# A nanobody against a Bacillales carrier domain-containing protein

Target, a carrier domain-containing protein from Bacillales: MSEQNIKEILRNIILEITEVEDLKDDENFVEDLGVDSMMTIEIVARIEKAFKIEVPESYLTQFTDLNQTYISVKEIMTK

Starting nanobody: QVQLQESGGGLVQPGGSLRLSCAASGTIVSEVRMGWYRQAPGKERELVASIFSDGIIRYAESVEGRFTISRDNVKNTLYLQMNSLKPEDTAMYYCRDIKSGSWGQGTQVTVSS

Predicted starting complex, target first:
């Protein structure tokens, strides 16, 4: 799976859950988009399903924007 | 082009109530995620309440039980009913079409005795 494909899958998950039309890569999920704990749980569940991974609880604080989420998902996938 | 016009702000005593309105054009409030944000002096803008296109509503913890977001699809208008107001609620309140990212100009709410 290409790096571009991974990031675009993640982008689409965020777009659908937050109902934004366009997402800047550095837009803060909590501060700019109002992602709360319930939305975070759903984001994580969709990421786990899309990439067939289990996201460790220690990574949840790193899902702050698309860039950081992409870095974290790549890191999880290579372990 | 999305245009959002807030109204209904003002000066109110602690424990009082206000209803904010946001008249929208260029978007349909029932078809997009809409929200109210606020910004107190020297603080970052924060999401207070939002209503998703399917009608699901979410509130900031600090206002839950006191504020109610709603929309009128005939008037294409978003509302924020604010009850039991506290001095901490003092801020500029902004309507936002969250889907498009468009902002209103804001309406001032001041809670002071």
């Amino acid at each position: 799976m290409s790096e571009q494909n991974i990031k675009e899958i993640l982008r689409n998950i965020i777009l659908e859950i937050t109902e934004v039309e366009d997402l800047k890569d550095d837009e803060n999920f909590v501060e700019d988009l109002g992602v709360d704990s319930m939305m975070t749980i759903e984001i994580v569940a969709r990421i786990e399903k899309a990439f067939k991974i289990e996201v460790p609880e220690s990574y949840l604080t790193q899902f702050t924007d698309l860039n950081q989420t992409y870095i974290s998902v790549k890191e999880i996938m290579t372990k | 082009q999305v245009q959002l016009q807030e109204s209904g702000g003002g000066l109110v005593q602690p424990g009082g109530s206000l209803r904010l309105s946001c008249a929208a054009s260029g978007t349909i409030v029932s078809e997009v995620r809409m929200g109210w944000y606020r910004q107190a002096p020297g603080k970052e803008r924060e999401l207070v309440a939002s209503i998703f296109s399917d009608g699901i509503i979410r509130y900031a913890e600090s206002v839950e039980g006191r504020f109610t977001i709603s929309r009128d699809n005939v008037k294409n208008t978003l509302y924020l009913q604010m009850n039991s107001l506290k001095p901490e609620d003092t801020a500029m309140y902004y309507c936002r079409d969250i889907k498009s990212g468009s902002w209103g100009q804001g309406t001032q709410v001041t809670v002071s005795s």

## The site

The site combined helical target residues (Ile17, Thr18, Glu31, Asp32, Leu33, Met38, Met39) with loop residues (Glu19, Val20, Glu21, Asp22, Gly34, Asp36), making a strongly acidic surface with a few hydrophobic side chains. All structures and outcomes here came from computer prediction, and none was measured.

Numbering is sequential along each chain, not by an antibody scheme. Edits always refer to the binder. Each mutant was built from and compared with the parent sequence, the best design up to that point.

## Contacts with target Glu19 and Asp32

The first mutant combined p.Ser53Asn and p.Lys99Gly. Binder Ser53, in CDR2, had hydrogen-bonded to target Glu19 through both backbone and side chain. Lys99, in CDR3, had rested against target Glu21 and shared a backbone hydrogen bond with it. The mutant was predicted to bind far worse and had no reliable pose. Asparagine may have fitted the serine's place poorly, or glycine may have loosened CDR3.

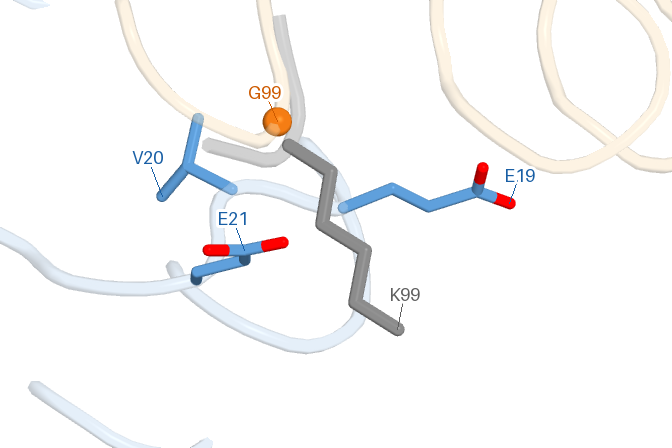
Close-up of p.Lys99Gly by target Glu19, Val20 and Glu21, with the old side chain gray, the new one orange and target residues blue. In every panel, a dashed line is a polar contact in that particular model; the text counts only contacts that most of the models share.

Next came p.Arg33Ser and p.Phe52Leu. Binder Arg33, in CDR1, had hydrogen-bonded to the backbone of target Thr18 and Leu33 and leaned on Glu19, while Phe52, in CDR2, had covered target Glu19 and Met39. By the model, this pair was much less likely to bind. Its placement was uncertain, plausibly because serine lacked arginine's reach and leucine the ring's broad face.

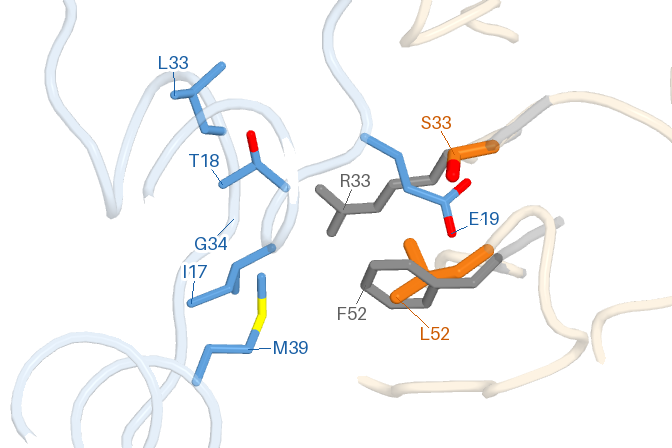
Edits p.Arg33Ser and p.Phe52Leu near target Thr18, Glu19, Leu33 and Met39.

With p.Phe52Ile and p.Arg96Lys, the same ring changed alongside CDR3's Arg96, a hydrogen-bond donor to the backbone of target Asp32. The result was computed to be strongly unfavorable, and no dependable complex emerged. Lysine kept the charge, but may not have reproduced the bonding geometry of arginine's flat guanidinium group.

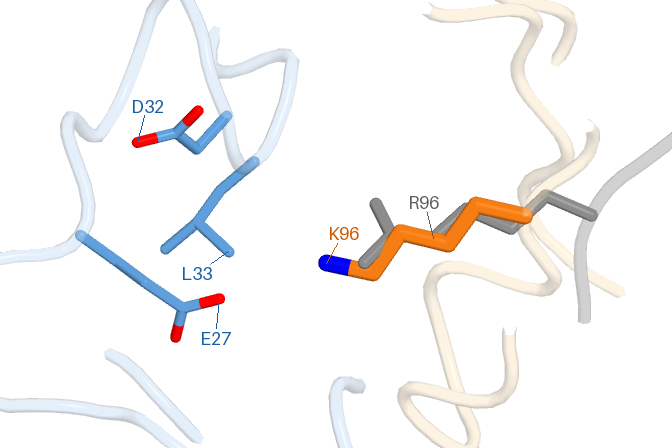
Edit p.Arg96Lys beside target Glu27, Asp32 and Leu33.

Another mutant paired p.Arg96Lys, at that Asp32 contact, with p.Ile98Thr, where the binder's isoleucine had grazed target Thr18, Glu19 and Val20. It was far inferior by the score and could not be placed confidently. The recurrence cast suspicion on the lysine, although neither mutant isolated it.

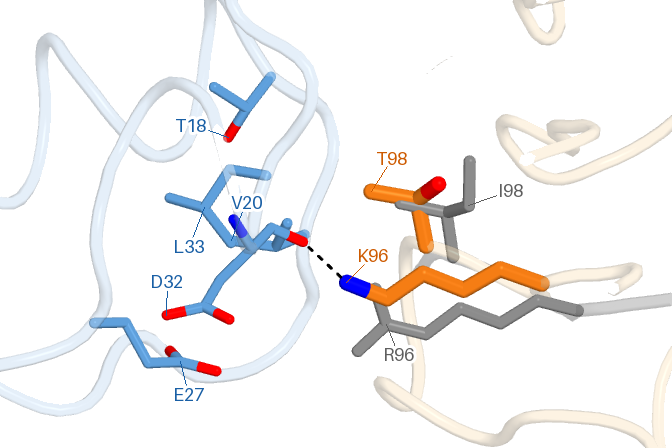
Edits p.Arg96Lys and p.Ile98Thr with target Thr18, Val20, Asp32 and Leu33.

## Around target Asp36 and Met39

The edits p.Phe52Leu and p.Arg58His altered both CDR2 residues lying against target Met39; Arg58 had also formed a salt bridge with target Asp36. Predicted binding was much worse, with no trustworthy pose. Histidine, shorter and mostly neutral, was probably a poor partner for the aspartate.

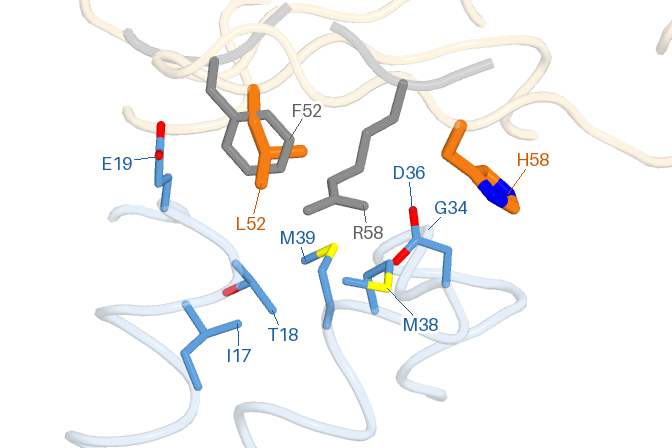
Edits p.Arg58His and p.Phe52Leu near target Glu19, Asp36 and Met39.

The same binder positions, with their contacts to target Glu19, Asp36 and Met39, then received p.Phe52Tyr and p.Arg58Tyr. The model rated binding far less likely and settled on no clear arrangement. Position 52 stayed aromatic, but its added hydroxyl or the lost charge at 58 could have been responsible.

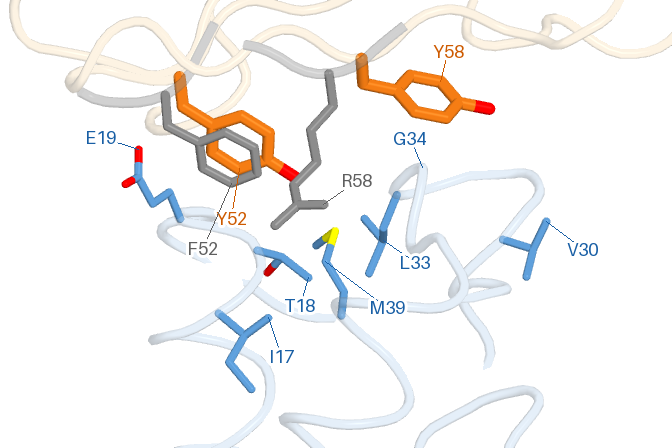
Edits p.Phe52Tyr and p.Arg58Tyr by target Glu19, Gly34 and Met39.

In p.Arg33Ile with p.Arg96Gln, the binder exchanged the two arginines that had bonded to the backbone of target Thr18, Leu33 and Asp32. This was computed to be highly unfavorable, and the pose was unresolved. Losing two positive donors likely mattered on so acidic a surface.

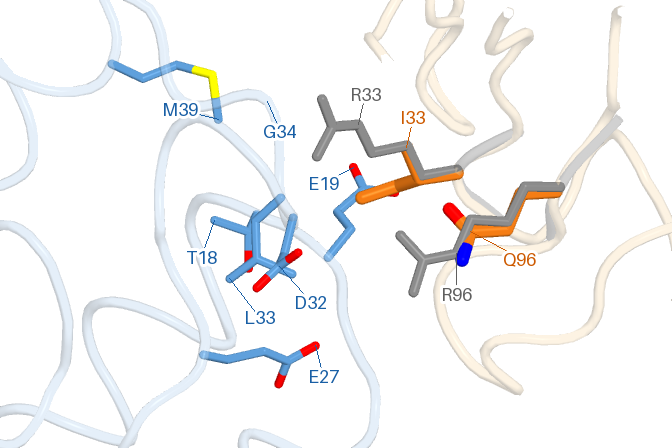
Edits p.Arg33Ile and p.Arg96Gln with target Thr18, Asp32 and Leu33.

The following mutant carried p.Arg33Lys, at the contact with target Thr18, Glu19 and Leu33, and p.Ser100Phe, where a CDR3 serine had only brushed target Glu21. By the score it was greatly inferior, lacking a credible pose. Charge alone may not have sufficed at 33, or the new ring may have been awkward beside the glutamate.

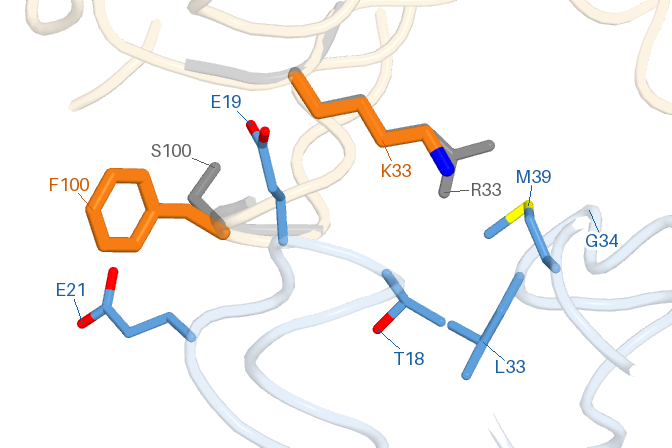
Edits p.Arg33Lys and p.Ser100Phe near target Thr18, Glu21 and Leu33.

## The loop from target Glu19 to Glu21

The pair p.Ser53Arg and p.Arg96Tyr replaced the binder's hydrogen-bond partners for target Glu19 and Asp32, respectively. It was predicted to bind much worse, and its docking was uncertain. Arginine complemented Glu19 in charge but may have been too large at 53, while tyrosine was an unlikely substitute for the cation at 96.

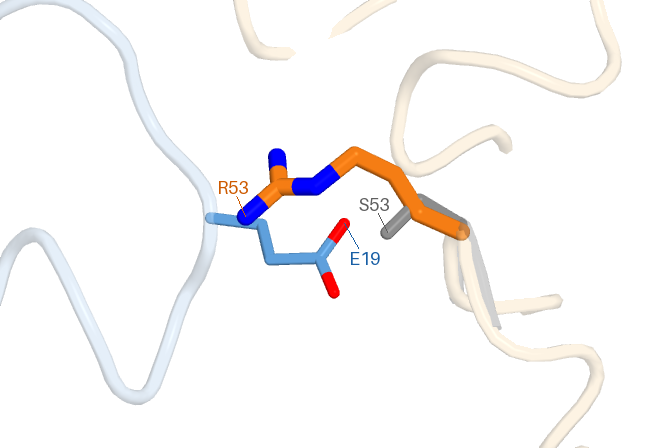
Edit p.Ser53Arg next to target Glu19.

Then p.Asp54Ala was combined with p.Lys99Ser. Binder Asp54, in CDR2, had sat close to the like charge of target Glu19, and Lys99 had lain against target Glu21. This mutant was predicted to bind better and became the parent sequence. Ala54 made no steady contact. Ser99 kept both interactions with Glu21 and added a hydrogen bond to the Glu19 backbone, while binder Phe52 gained packing against target Thr18. Relief of repulsion, the extra bond or both may have helped.

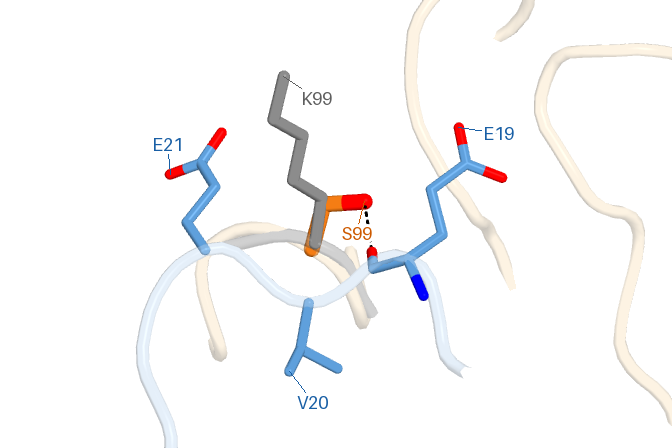
Edit p.Lys99Ser along target Glu19, Val20 and Glu21.

On that background, p.Arg58Leu and p.Ser99Gln changed the salt bridge to target Asp36 and the serine bonded to target Glu19 and Glu21. Binding became far less likely by the model, which found no firm pose. Leucine could not pair with an acid, and glutamine perhaps overshot the short bond to the Glu19 backbone.

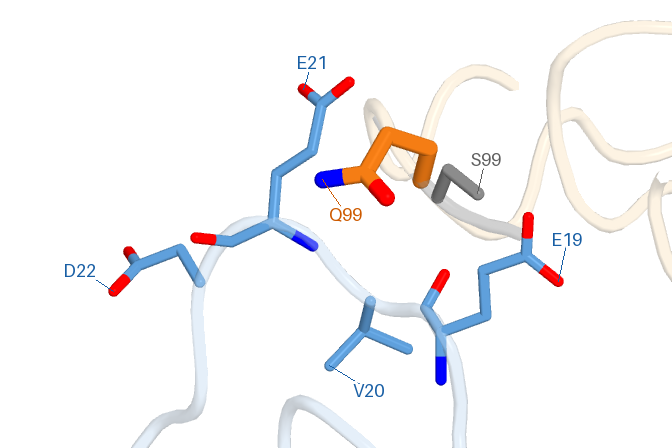
Edit p.Ser99Gln beside target Glu19, Glu21 and Asp22.

A further mutant joined p.Ser53Arg, at the bonds to target Glu19, with p.Ile98Phe, where the binder now just skimmed target Val20. The computed effect was severely unfavorable. No reliable complex was available to inspect, but either larger side chain could have crowded the loop.

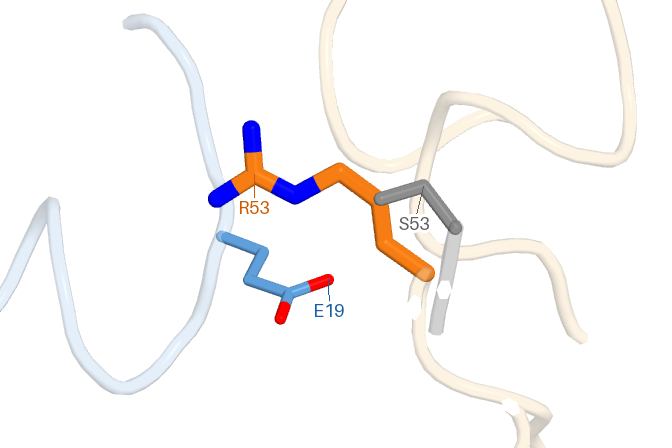
Edit p.Ser53Arg facing target Glu19.

Those binder neighbors of target Glu19 and Val20 were changed again by p.Ser53Val and p.Ile98Asn. The mutant proved far inferior by the score, with its position on the target undetermined. Valine was fairly small but had no hydroxyl, suggesting that size was not the only requirement at 53. Asparagine also made 98 polar.

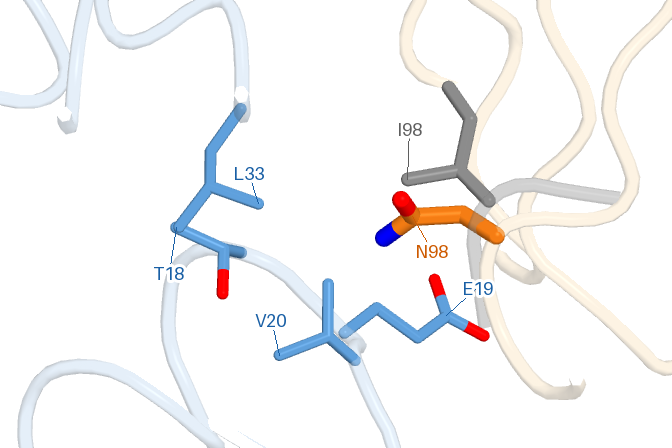
Edit p.Ile98Asn near target Thr18, Val20 and Leu33.

## Across the three CDRs

The edits p.Ser53Arg and p.Ser99Asp replaced both binder serines bonded to target Glu19, the latter also a partner of Glu21. Much worse binding was predicted, without a convincing pose. Besides removing both hydroxyls, the pair introduced a negative charge near two target glutamates, where repulsion was likely.

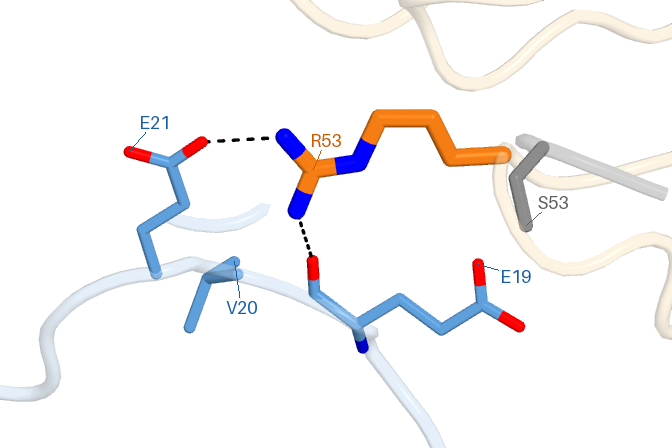
Edit p.Ser53Arg with target Glu19, Val20 and Glu21.

Next were p.Ile56Thr, at a CDR2 position without steady target contact, and p.Ser100Arg, where the serine had scarcely reached target Glu21. The mutant was superior by the score, and both edits were carried forward. Thr56 stayed out of steady contact. Arg100 lay against Glu21 and formed a salt bridge with it, while binder Ser99 stopped packing there. The new charge pair was the likelier explanation, though it was not tested alone.

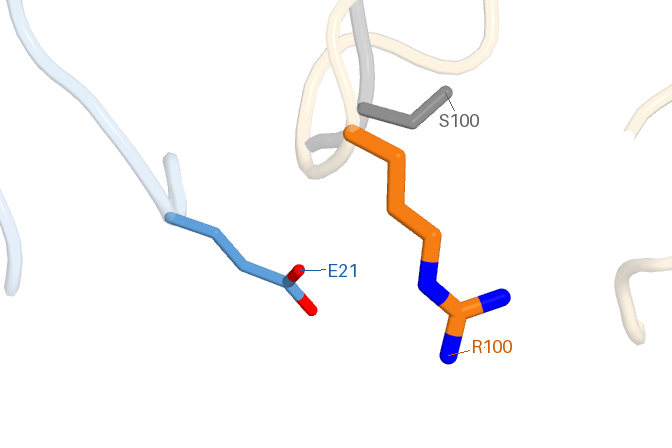
Edit p.Ser100Arg beside target Glu21.

The combination of p.Glu31Arg and p.Ile98Met followed. The binder's own Glu31, in CDR1, had lightly touched target Glu19, and Ile98 had grazed target Val20. The change was computed to be favorable, giving a new parent sequence. Arg31 had no steady contact, and Met98 brushed target Val20, Leu33 and Gly34. Binder Arg33 left target Thr18 and Glu19, kept its bond to Leu33, and gained a bond to the Gly34 backbone and packing against Met39. Binder Tyr37 lost its bond to the target's Asp32 backbone. These exchanges did not clearly explain the gain; a more positive binder may simply have suited the acidic site.

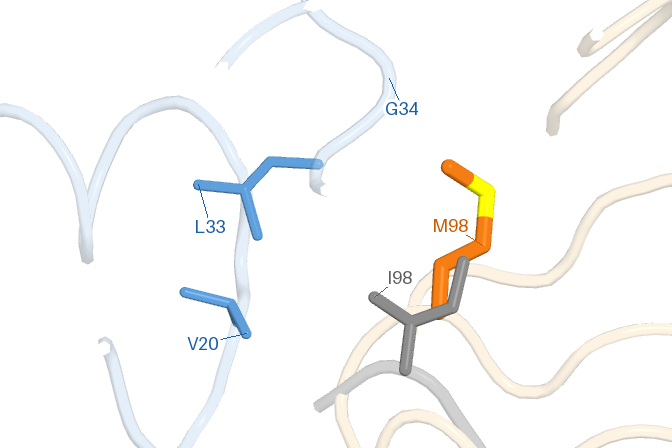
Edit p.Ile98Met with target Val20, Leu33 and Gly34.

In p.Arg33Asn with p.Arg100Ser, the binder replaced the arginine contacting target Leu33, Gly34 and Met39 and the one paired with target Glu21. By the model, it was much less likely to bind and had no well-defined pose. Earlier parents had tolerated Ser100, which pointed toward position 33, although the lost salt bridge may have contributed.

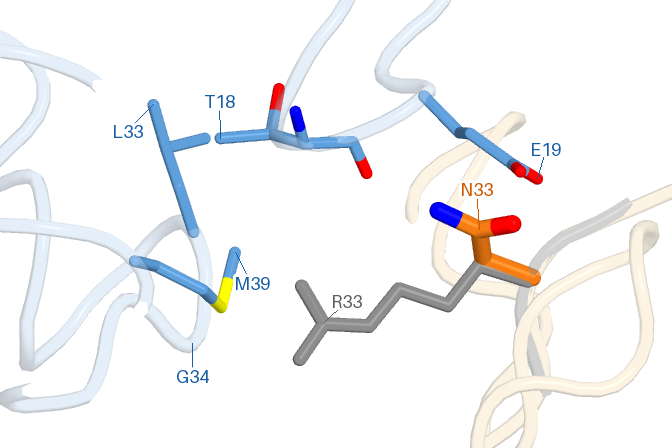
Edit p.Arg33Asn near target Leu33, Gly34 and Met39.

The edits p.Ser53Ala and p.Arg100Tyr changed the serine bonded twice to target Glu19 and the arginine paired with target Glu21. This mutant was predicted to bind far worse. It still had a pose, in which Ala53 kept the backbone bond and Tyr100 packed against Glu21, but the side-chain hydrogen bond and the salt bridge were gone. Backbone bonding and packing apparently could not compensate.

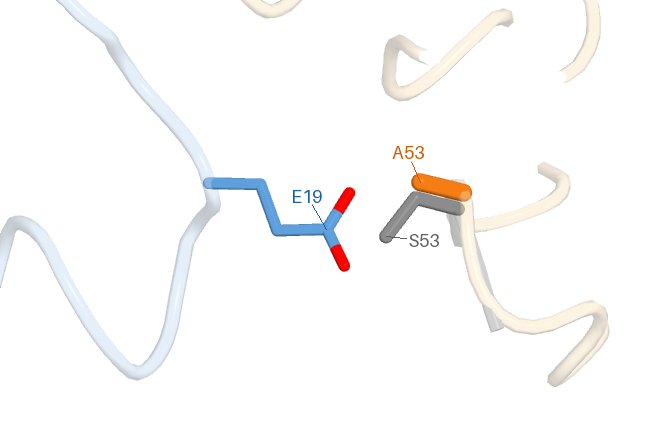
Edit p.Ser53Ala next to target Glu19.

Two conservative edits, p.Ser53Asn and p.Arg58Lys, altered the binder's partners for target Glu19 and Asp36. The score marked the mutant as far inferior, and no pose was dependable. Polarity and charge had been preserved, so the exact geometry of one or both contacts probably mattered.

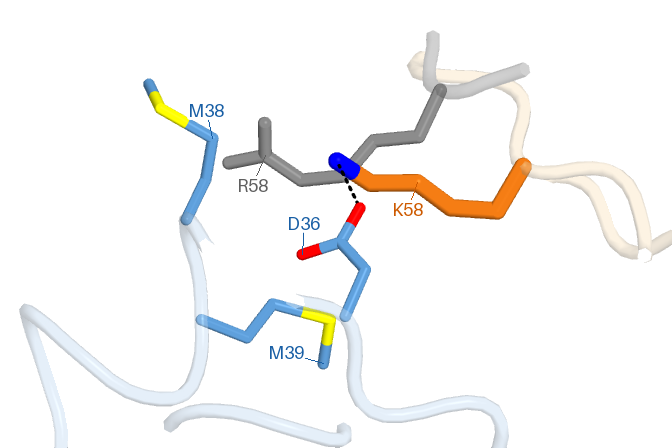
Edit p.Arg58Lys by target Asp36, Met38 and Met39.

## What the predictions favored

The best design carried p.Glu31Arg, p.Asp54Ala, p.Ile56Thr, p.Ile98Met, p.Lys99Ser and p.Ser100Arg. It was predicted to bind far better than the start, with a confidently modelled interface.

Final nanobody: QVQLQESGGGLVQPGGSLRLSCAASGTIVSRVRMGWYRQAPGKERELVASIFSAGTIRYAESVEGRFTISRDNVKNTLYLQMNSLKPEDTAMYYCRDMSRGSWGQGTQVTVSS

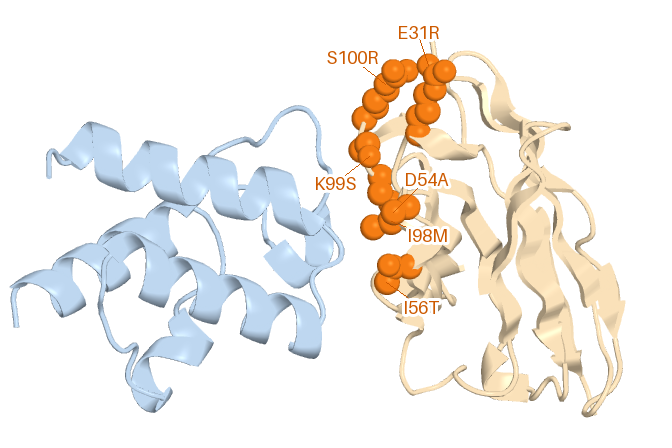
The whole final complex, with the target pale blue, the binder pale orange and side chains that differ from the start as orange spheres.

Because edits came in pairs, individual preferences remained inferences. The predictions favored binder arginines at 33 and 96 for the target backbone at Asp32, Leu33 and Gly34, and at 58 and 100 for salt bridges with target Asp36 and Glu21. They favored small hydroxyl side chains at binder 53 and 99 for target Glu19, and phenylalanine at 52 over target Glu19 and Met39. Binder Leu47 remained against target Gly34, and flexible, nonpolar methionine was accepted at 98.

The predictions argued against acidic binder residues near target Glu19 and Glu21, and against replacing Ser53, Phe52 or the arginines at 33, 58 and 96, even with close chemical relatives.